Side-chain changes in an antibody Fv designed against a PPOX class F420-dependent oxidoreductase

The target was a PPOX class F420-dependent oxidoreductase from Actinomycetota: MTTLSDEQAQLFLGKNFGTVATVRSDGSPHLTVLWLDWDGQNVVLNTAYGRAKPRHLQRDPRVTVTVFPPEDPYRYVSVSGTAELIDEGAAEHIHKLGKKYRGWDEYPLEPGERRVIIKVHAERIDAHGFSR

The starting Fv, numbered sequentially along each chain, was: VH: DVQLQESGPSLVKPSQTLSLTCSVTGDSISYGQSSWIRKFPGNRLEYMGYVYVDGYTDYNPSLKSRISITRDTSKNQYYLDLNSVTTEDTATYYCANNNLRYWGQGTLVTVSA VL: DIVLTQSPATLSVTPGNSVSLSCRASQSITFHLHWYQQKSHESPRLLIKYATTRLSGIPSRFSGSGSGTDFTLSINSVETEDFGMYFCQQFFRGPLTFGGGTKLEIK

The predicted pose of the binder on its target:
Amino acid sequence: MTTLSDEQAQLFLGKNFGTVATVRSDGSPHLTVLWLDWDGQNVVLNTAYGRAKPRHLQRDPRVTVTVFPPEDPYRYVSVSGTAELIDEGAAEHIHKLGKKYRGWDEYPLEPGERRVIIKVHAERIDAHGFSR
Amino acid sequence: DVQLQESGPSLVKPSQTLSLTCSVTGDSISYGQSSWIRKFPGNRLEYMGYVYVDGYTDYNPSLKSRISITRDTSKNQYYLDLNSVTTEDTATYYCANNNLRYWGQGTLVTVSA
Amino acid sequence: DIVLTQSPATLSVTPGNSVSLSCRASQSITFHLHWYQQKSHESPRLLIKYATTRLSGIPSRFSGSGSGTDFTLSINSVETEDFGMYFCQQFFRGPLTFGGGTKLEIK
Repeated sequence: MTTLSDEQAQLFLGKNFGTVATVRSDGSPHLTVLWLDWDGQNVVLNTAYGRAKPRHLQRDPRVTVTVFPPEDPYRYVSVSGTAELIDEGAAEHIHKLGKKYRGWDEYPLEPGERRVIIKVHAERIDAHGFSR
Repeated sequence: DVQLQESGPSLVKPSQTLSLTCSVTGDSISYGQSSWIRKFPGNRLEYMGYVYVDGYTDYNPSLKSRISITRDTSKNQYYLDLNSVTTEDTATYYCANNNLRYWGQGTLVTVSA
Repeated sequence: DIVLTQSPATLSVTPGNSVSLSCRASQSITFHLHWYQQKSHESPRLLIKYATTRLSGIPSRFSGSGSGTDFTLSINSVETEDFGMYFCQQFFRGPLTFGGGTKLEIK
């Protein structure tokens, strides 16, 4: 089973931003910046339906996430795999992330906004700058 | 209680354009893919394509020169136009939403001279 | 296009017995496969998403297994309402494709 060490997972649990790659219909990469989470087994992201990432992943589930701490970018983790889109609990999860990253008591959802969790099933982990 | 309903002609002549409407209630089409699927005689299903809420379209390459899928979010409807039909386009046409979780009841369209 | 091959084309079973329906992909689709049931004169009904996840309201006698290229839908103790067509569908790479279906019928 492909998974992160505790030290590597800390980059996702911290307040670092991730760069996420998804695949457009023409095969070209789409890179965006977003908040990160780790559930003990998988990298977990959050977005909303109507945006590009869910659209890409519903057609081609390949996803790569890269994270580094700003103070030491040579210490980074890149996780590549395929996405699972999860509706259940997505609103609760974005409230958790809003508190983590911005200190908000409640994430400011737009009327009718539908959040979705992206669970990354890792197939490859590239990590650099970590002790063994 | 999401419901989808197809409407349009049941008979179309060869070389004409088949035009169908999908009316959605119980959910907004602004949340994802608005899709069309057809089932041929003999039970073969074909995914025809979708329009996304942002207007992006993705069509089955087999239909790319003949198909157009459009939407009107204010009416919560989306549409299929299939040009230059032949008898091979005779099928039951379904609309589906939310990554094929919710389907309409289907409408049989016969292409006949 | 990714081709999904379902077998057998027809499966005759006596209610109370268990069956397995096969879906094989022409290339790996990891776990990005759905299973649908379509009864006569009805629209398709999603049973299993992501190869193994049963939707709410689907009886526990239905289960999905497999990954990569080989997938199975299992029905333990088939009931009379289970007869009809079953389709697999991949969503790993566009265009989305369906298998040719398996007809489950009373023996």

All structures and binding outcomes described here came from computation rather than experiment.

1. Changing heavy Asn99 to His in CDR-H3 was predicted to diminish binding greatly relative to the starting design. The asparagine had only grazed target Gln58, and the mutant could not be placed reliably. The larger ring may not have fitted this version of the interface.

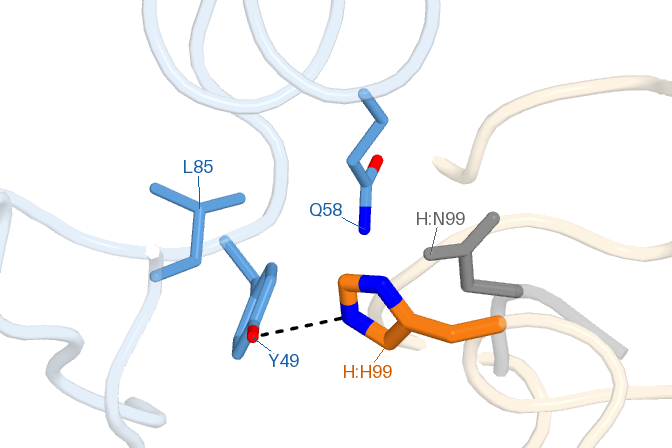
Heavy Asn99 to His, with the old side chain gray, the new one orange, and target Tyr49, Gln58 and Leu85 blue. Throughout, dashed lines are the polar contacts of just the one model drawn; only those that persist from model to model count as bonds in the text.

2. The mutant combining heavy Tyr56 to His (CDR-H2) and light Phe92 to Tyr (CDR-L3) outperformed the starting design in silico and became the incumbent. Heavy position 56 stayed against target Arg55 and now hydrogen-bonded to it instead of target Ser25. Light Tyr92 preserved the aromatic contact with target Pro61. Neither change could be credited alone.

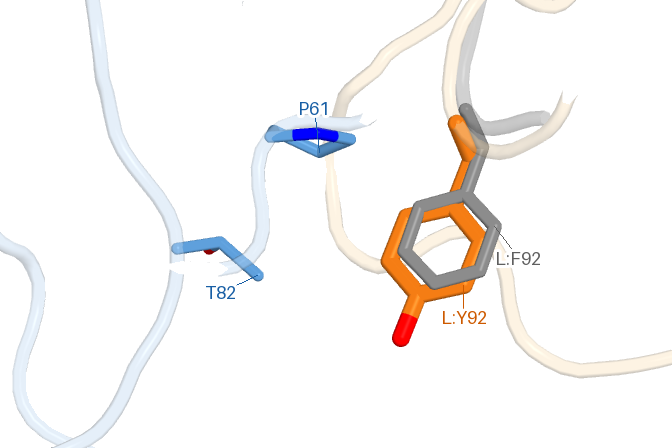
Light Phe92 to Tyr, with target Pro61 and Thr82.

3. With heavy Tyr31 to Arg (CDR-H1) and heavy Asp54 to Arg (CDR-H2), predicted binding was far weaker. The tyrosine had rested against target Gly112 and Arg114, and the aspartate had formed a salt bridge with target Arg55. No dependable complex emerged, plausibly because the pair brought positive charge toward target arginines.

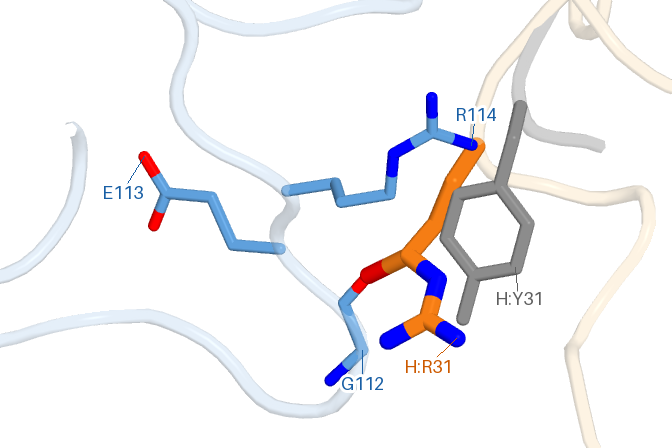
Heavy Tyr31 to Arg, with target Gly112, Glu113 and Arg114.

4. Heavy Tyr52 to Asn (CDR-H2), together with light Tyr50 to Glu (CDR-L2), gave a large predicted loss. Heavy Tyr52 had lain against target Gly50 and Arg55, hydrogen-bonding to the glycine backbone. Light Tyr50 had contacted target Glu84 and bonded to the backbone of target Leu85. The mutant's placement was uncertain, but losing the rings or setting a carboxylate beside target Glu84 could have contributed.

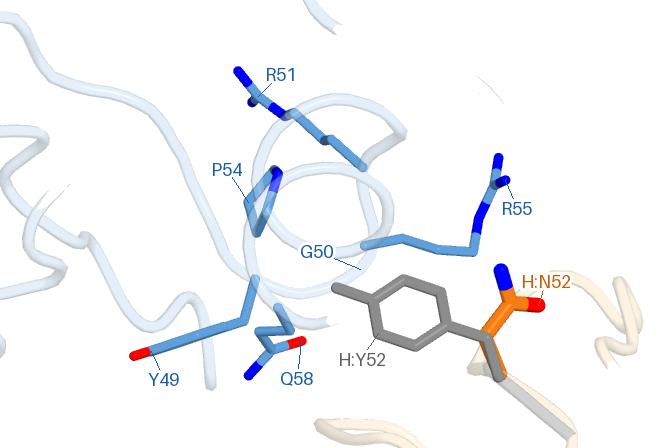
Heavy Tyr52 to Asn, overlaid on the incumbent's pose, with target Gly50, Arg51 and Arg55.

5. Heavy Tyr31 to Val, with light Arg93 to Gly in CDR-L3, left predicted binding about the same, and the incumbent stayed. Valine still touched target Arg114 but no longer target Gly112. Glycine gave up a salt bridge with target Asp60 but also removed a positive charge beside target Arg62, effects that may have cancelled.

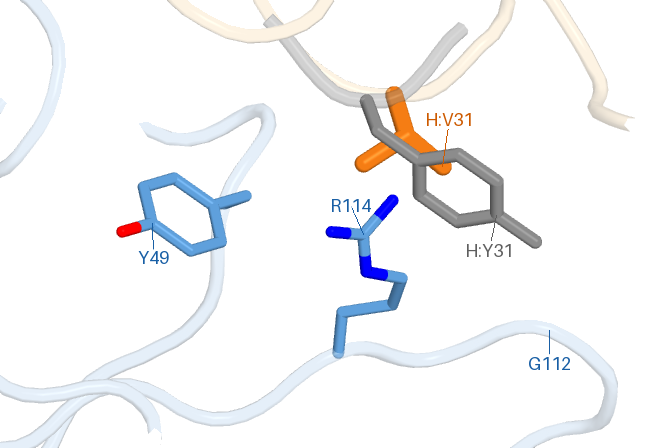
Heavy Tyr31 to Val, with target Tyr49, Gly112 and Arg114.

6. Heavy Val53 to Pro in CDR-H2 was predicted to boost binding and was carried forward. Both residues sat against target Gly50, but neighbouring heavy Tyr52 gained a hydrogen bond to the backbone of target Arg55. Proline restricts backbone motion and may have held the loop in a shape that suited the tyrosine.

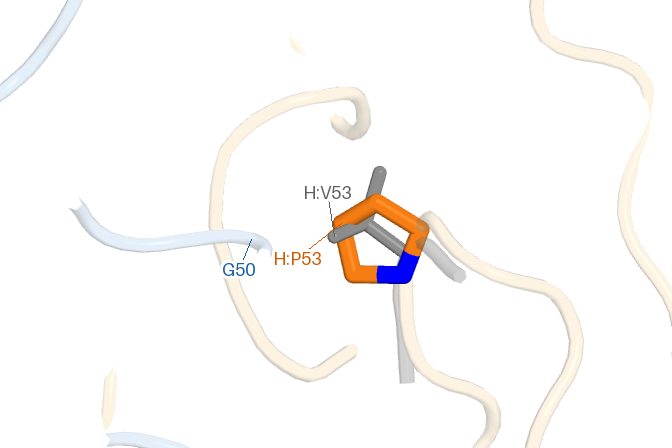
Heavy Val53 to Pro, with target Gly50.

7. The heavy Tyr52 to Gln mutant severely underperformed the incumbent in silico. The tyrosine had nestled against target Gly50, Arg51 and Arg55 and hydrogen-bonded to their backbone, whereas glutamine yielded no trustworthy binding mode. A flexible amide probably could not reproduce the ring's reach and flat surface.

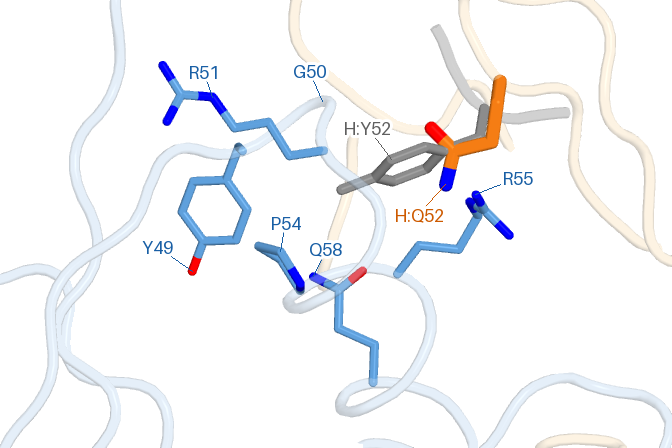
Heavy Tyr52 to Gln, with target Gly50, Arg51 and Arg55.

8. Light Tyr92 to Arg made predicted binding much weaker. The ring had leaned on target Pro61, and the mutant could not be positioned with confidence. Phenylalanine and tyrosine had both made this contact, suggesting that the proline favoured an aromatic face over a flexible cation.

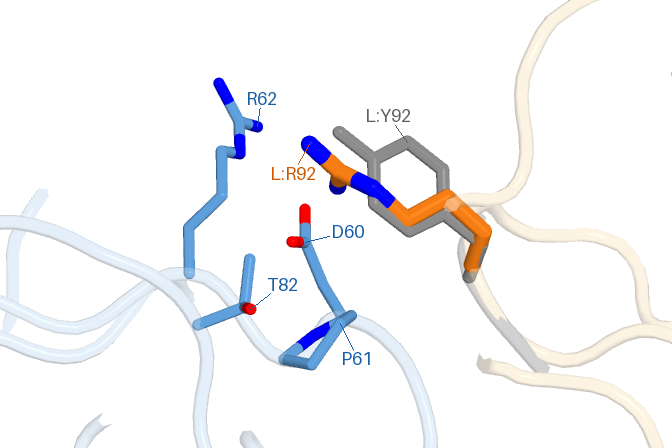
Light Tyr92 to Arg, with target Asp60, Pro61, Arg62 and Thr82.

9. Changing light Lys49 to Gly in the framework produced a large predicted loss. The lysine had formed a salt bridge with target Glu88, while glycine made no consistent target contact. This charge pair appeared important despite lying outside the CDRs, although glycine might also have loosened the local backbone.

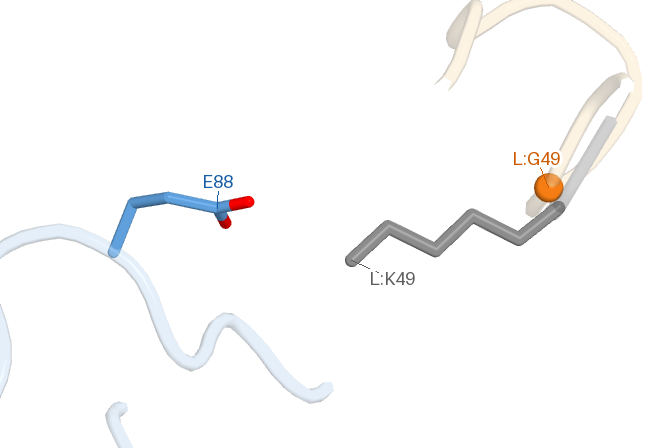
Light Lys49 to Gly, with target Glu88.

10. Light Gly94 to Phe in CDR-L3 brought a predicted gain and was retained. The backbone-to-backbone hydrogen bond with target Arg59 survived, and the new ring lay against that arginine, probably supplying surface that glycine lacked. Elsewhere, heavy Gln33 came into contact with target Gln58, while heavy Tyr52 lost its bond to the backbone of target Arg55.

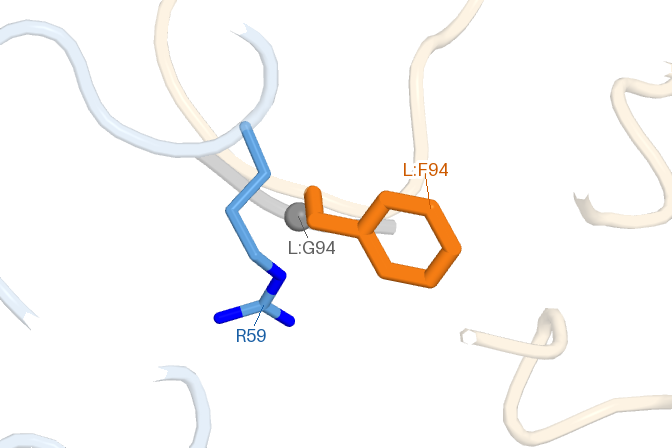
Light Gly94 to Phe, with target Arg59.

11. The heavy Gln33 to Leu mutant (CDR-H1) roughly matched the incumbent in silico and was not adopted. Either side chain contacted target Gln58, suggesting that the amide was dispensable at this stage. Heavy Tyr52 recovered its bond to the backbone of target Arg55, but heavy Asp58 lost its packing against target Arg59.

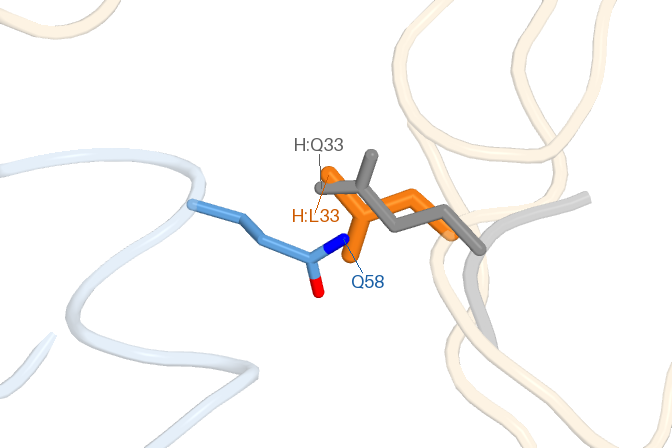
Heavy Gln33 to Leu, with target Gln58.

12. When heavy Asn99 to His was tried again, predicted binding was stronger, and the mutant became the incumbent. By now the asparagine touched and hydrogen-bonded to target Gln58. Histidine stayed against that residue, reached target Leu85 and hydrogen-bonded to target Tyr49, while heavy Gln33 and Asn98 took over bonding to target Gln58. Heavy Tyr31 shifted from target Gly112 to target Tyr49, and light His32 lost contact with target Thr82. The contrast with mutant 1 suggested that the intervening changes had reseated the interface enough to admit the ring.

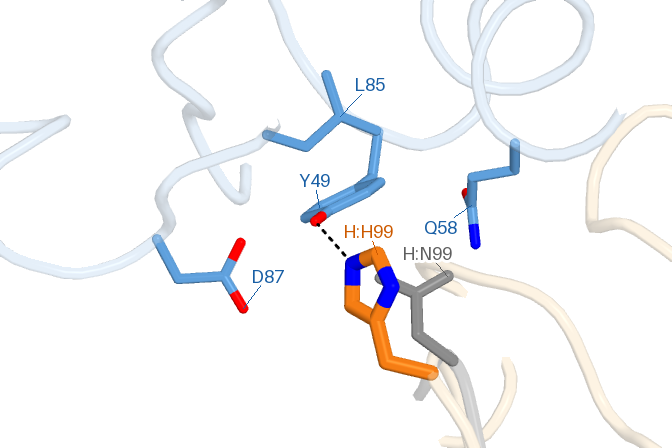
Heavy Asn99 to His, with target Tyr49, Gln58, Leu85 and Asp87.

13. Heavy Asp27 to Arg in CDR-H1 was predicted to diminish binding sharply. A salt bridge with target Arg114 became a close contact between like charges, making repulsion the likely cause. Heavy Tyr31 also rearranged, moving from target Tyr49 and Gly50 toward target Pro111 and Gly112.

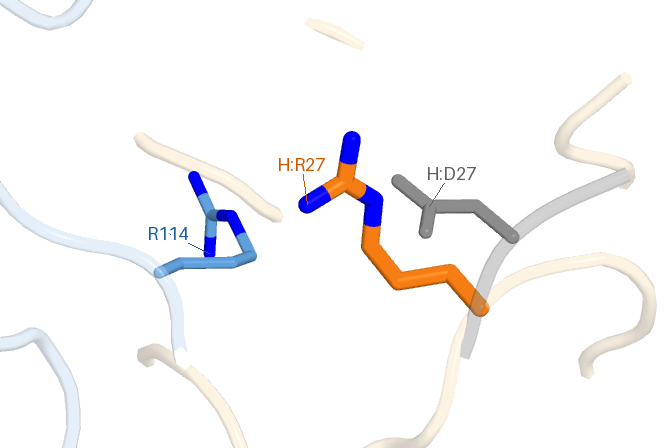
Heavy Asp27 to Arg, with target Arg114.

14. With light Phe94 to Pro, the mutant underperformed in silico by a wide margin. Proline still touched target Arg59 but lost the backbone hydrogen bond that both glycine and phenylalanine had made, plausibly because it has no amide hydrogen to donate. The bonds from heavy Gln33 and Asn98 to target Gln58 also disappeared.

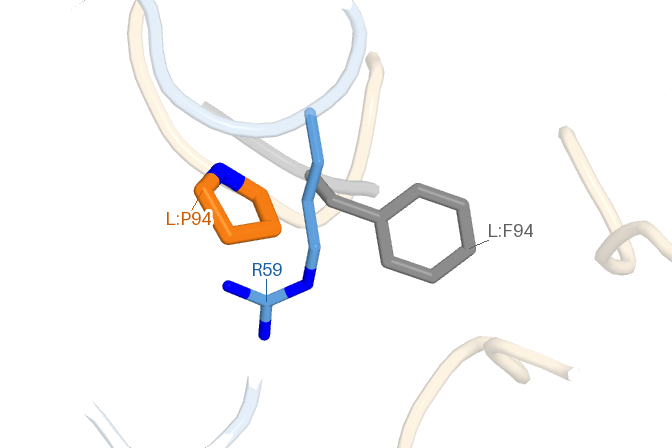
Light Phe94 to Pro, with target Arg59.

15. Light Phe91 to Ser in CDR-L3 gave a predicted gain and was kept. Phenylalanine had only brushed target Gln58, and serine made similarly faint contact with target Gln58 and Pro61. Light His32 exchanged its hydrogen bond to the backbone of target Ala83 for a bond and close contact with target Thr82. The direct contacts did not explain the gain, though removing bulk may have let neighbours settle.

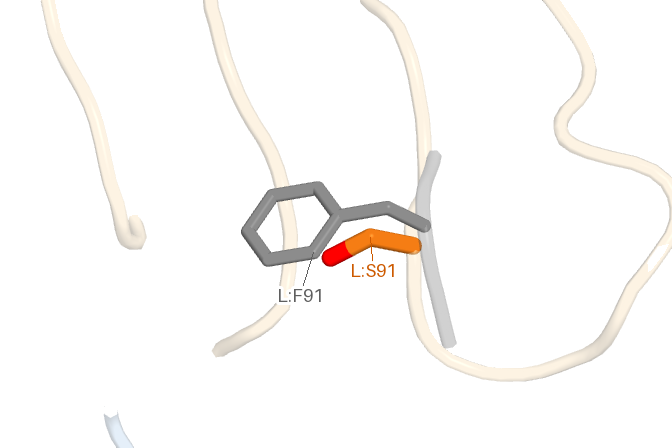
Light Phe91 to Ser, with no target residue near enough to be drawn.

16. Heavy Tyr52 to Gln, repeated on the new incumbent, made predicted binding weaker. Unlike mutant 7, this one could be placed, and glutamine still touched target Arg55. However, the bonds to the backbone of target Gly50, Arg51 and Arg55 were gone. Heavy Pro53 also left target Gly50, and heavy Asp54 lost its salt bridge with target Arg55, suggesting that the tyrosine anchored the surrounding loop.

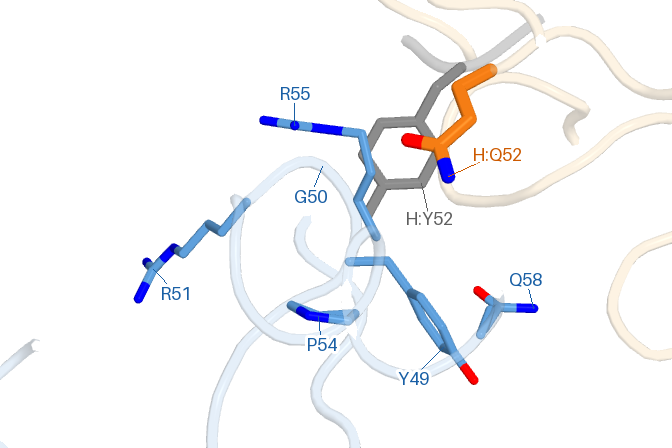
Heavy Tyr52 to Gln, with target Gly50, Arg51 and Arg55.

17. Combining heavy Gln33 to Leu with heavy Tyr52 to Lys caused a large predicted loss. The glutamine had contacted target Gln58, the tyrosine had engaged target Gly50, Arg51 and Arg55, and no reliable complex formed without them. Leucine alone had been neutral on an earlier incumbent, so losing the tyrosine was the likelier cause, although lysine was never tested alone.

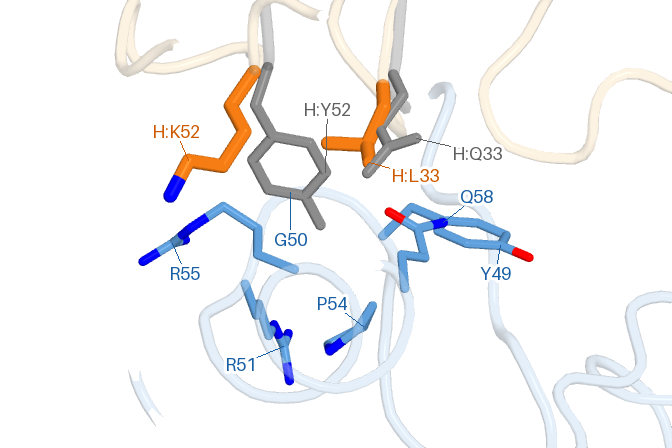
Heavy Tyr52 to Lys and heavy Gln33 to Leu, with target Gly50, Arg51, Arg55 and Gln58.

Mutant 15 was the best design overall, with far stronger predicted binding than the start. It carried heavy Val53 to Pro, Tyr56 to His and Asn99 to His, along with light Phe91 to Ser, Phe92 to Tyr and Gly94 to Phe.

Its sequence was: VH: DVQLQESGPSLVKPSQTLSLTCSVTGDSISYGQSSWIRKFPGNRLEYMGYVYPDGHTDYNPSLKSRISITRDTSKNQYYLDLNSVTTEDTATYYCANNHLRYWGQGTLVTVSA VL: DIVLTQSPATLSVTPGNSVSLSCRASQSITFHLHWYQQKSHESPRLLIKYATTRLSGIPSRFSGSGSGTDFTLSINSVETEDFGMYFCQQSYRFPLTFGGGTKLEIK

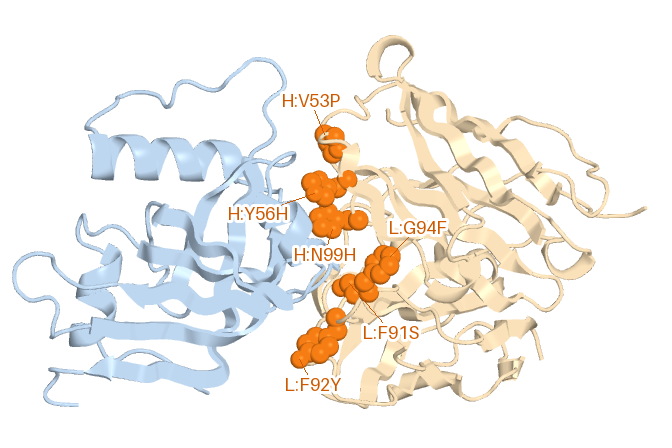
The final complex, with the target pale blue, the binder pale orange and side chains that differ from the start shown as orange spheres.

Against this target, the predictions favoured well-placed rings and complementary charges. The best-supported rings were heavy Tyr52 against target Gly50, Arg51 and Arg55, an aromatic at light position 92 against target Pro61, and light Phe94 against target Arg59 with its backbone hydrogen bond intact. The clearest charge pairs were heavy Asp27 with target Arg114 and light Lys49 with target Glu88. Heavy Asp54 and light Tyr50 also appeared useful, and heavy His56 compatible, but each was changed only alongside another residue.

The predictions further favoured a rigid proline at heavy position 53 and a small serine at light position 91, probably through effects on their neighbours. Heavy His99, among target Tyr49, Gln58 and Leu85, was favoured only after other changes were in place, so a rejected change could merit retesting as an interface evolved. Heavy positions 31 and 33 and light position 93 tolerated some substitution. The predictions argued against pointing arginine at the target's arginines, replacing heavy Tyr52 with a non-aromatic polar residue, removing light Lys49, and placing arginine at light position 92 or proline at light position 94.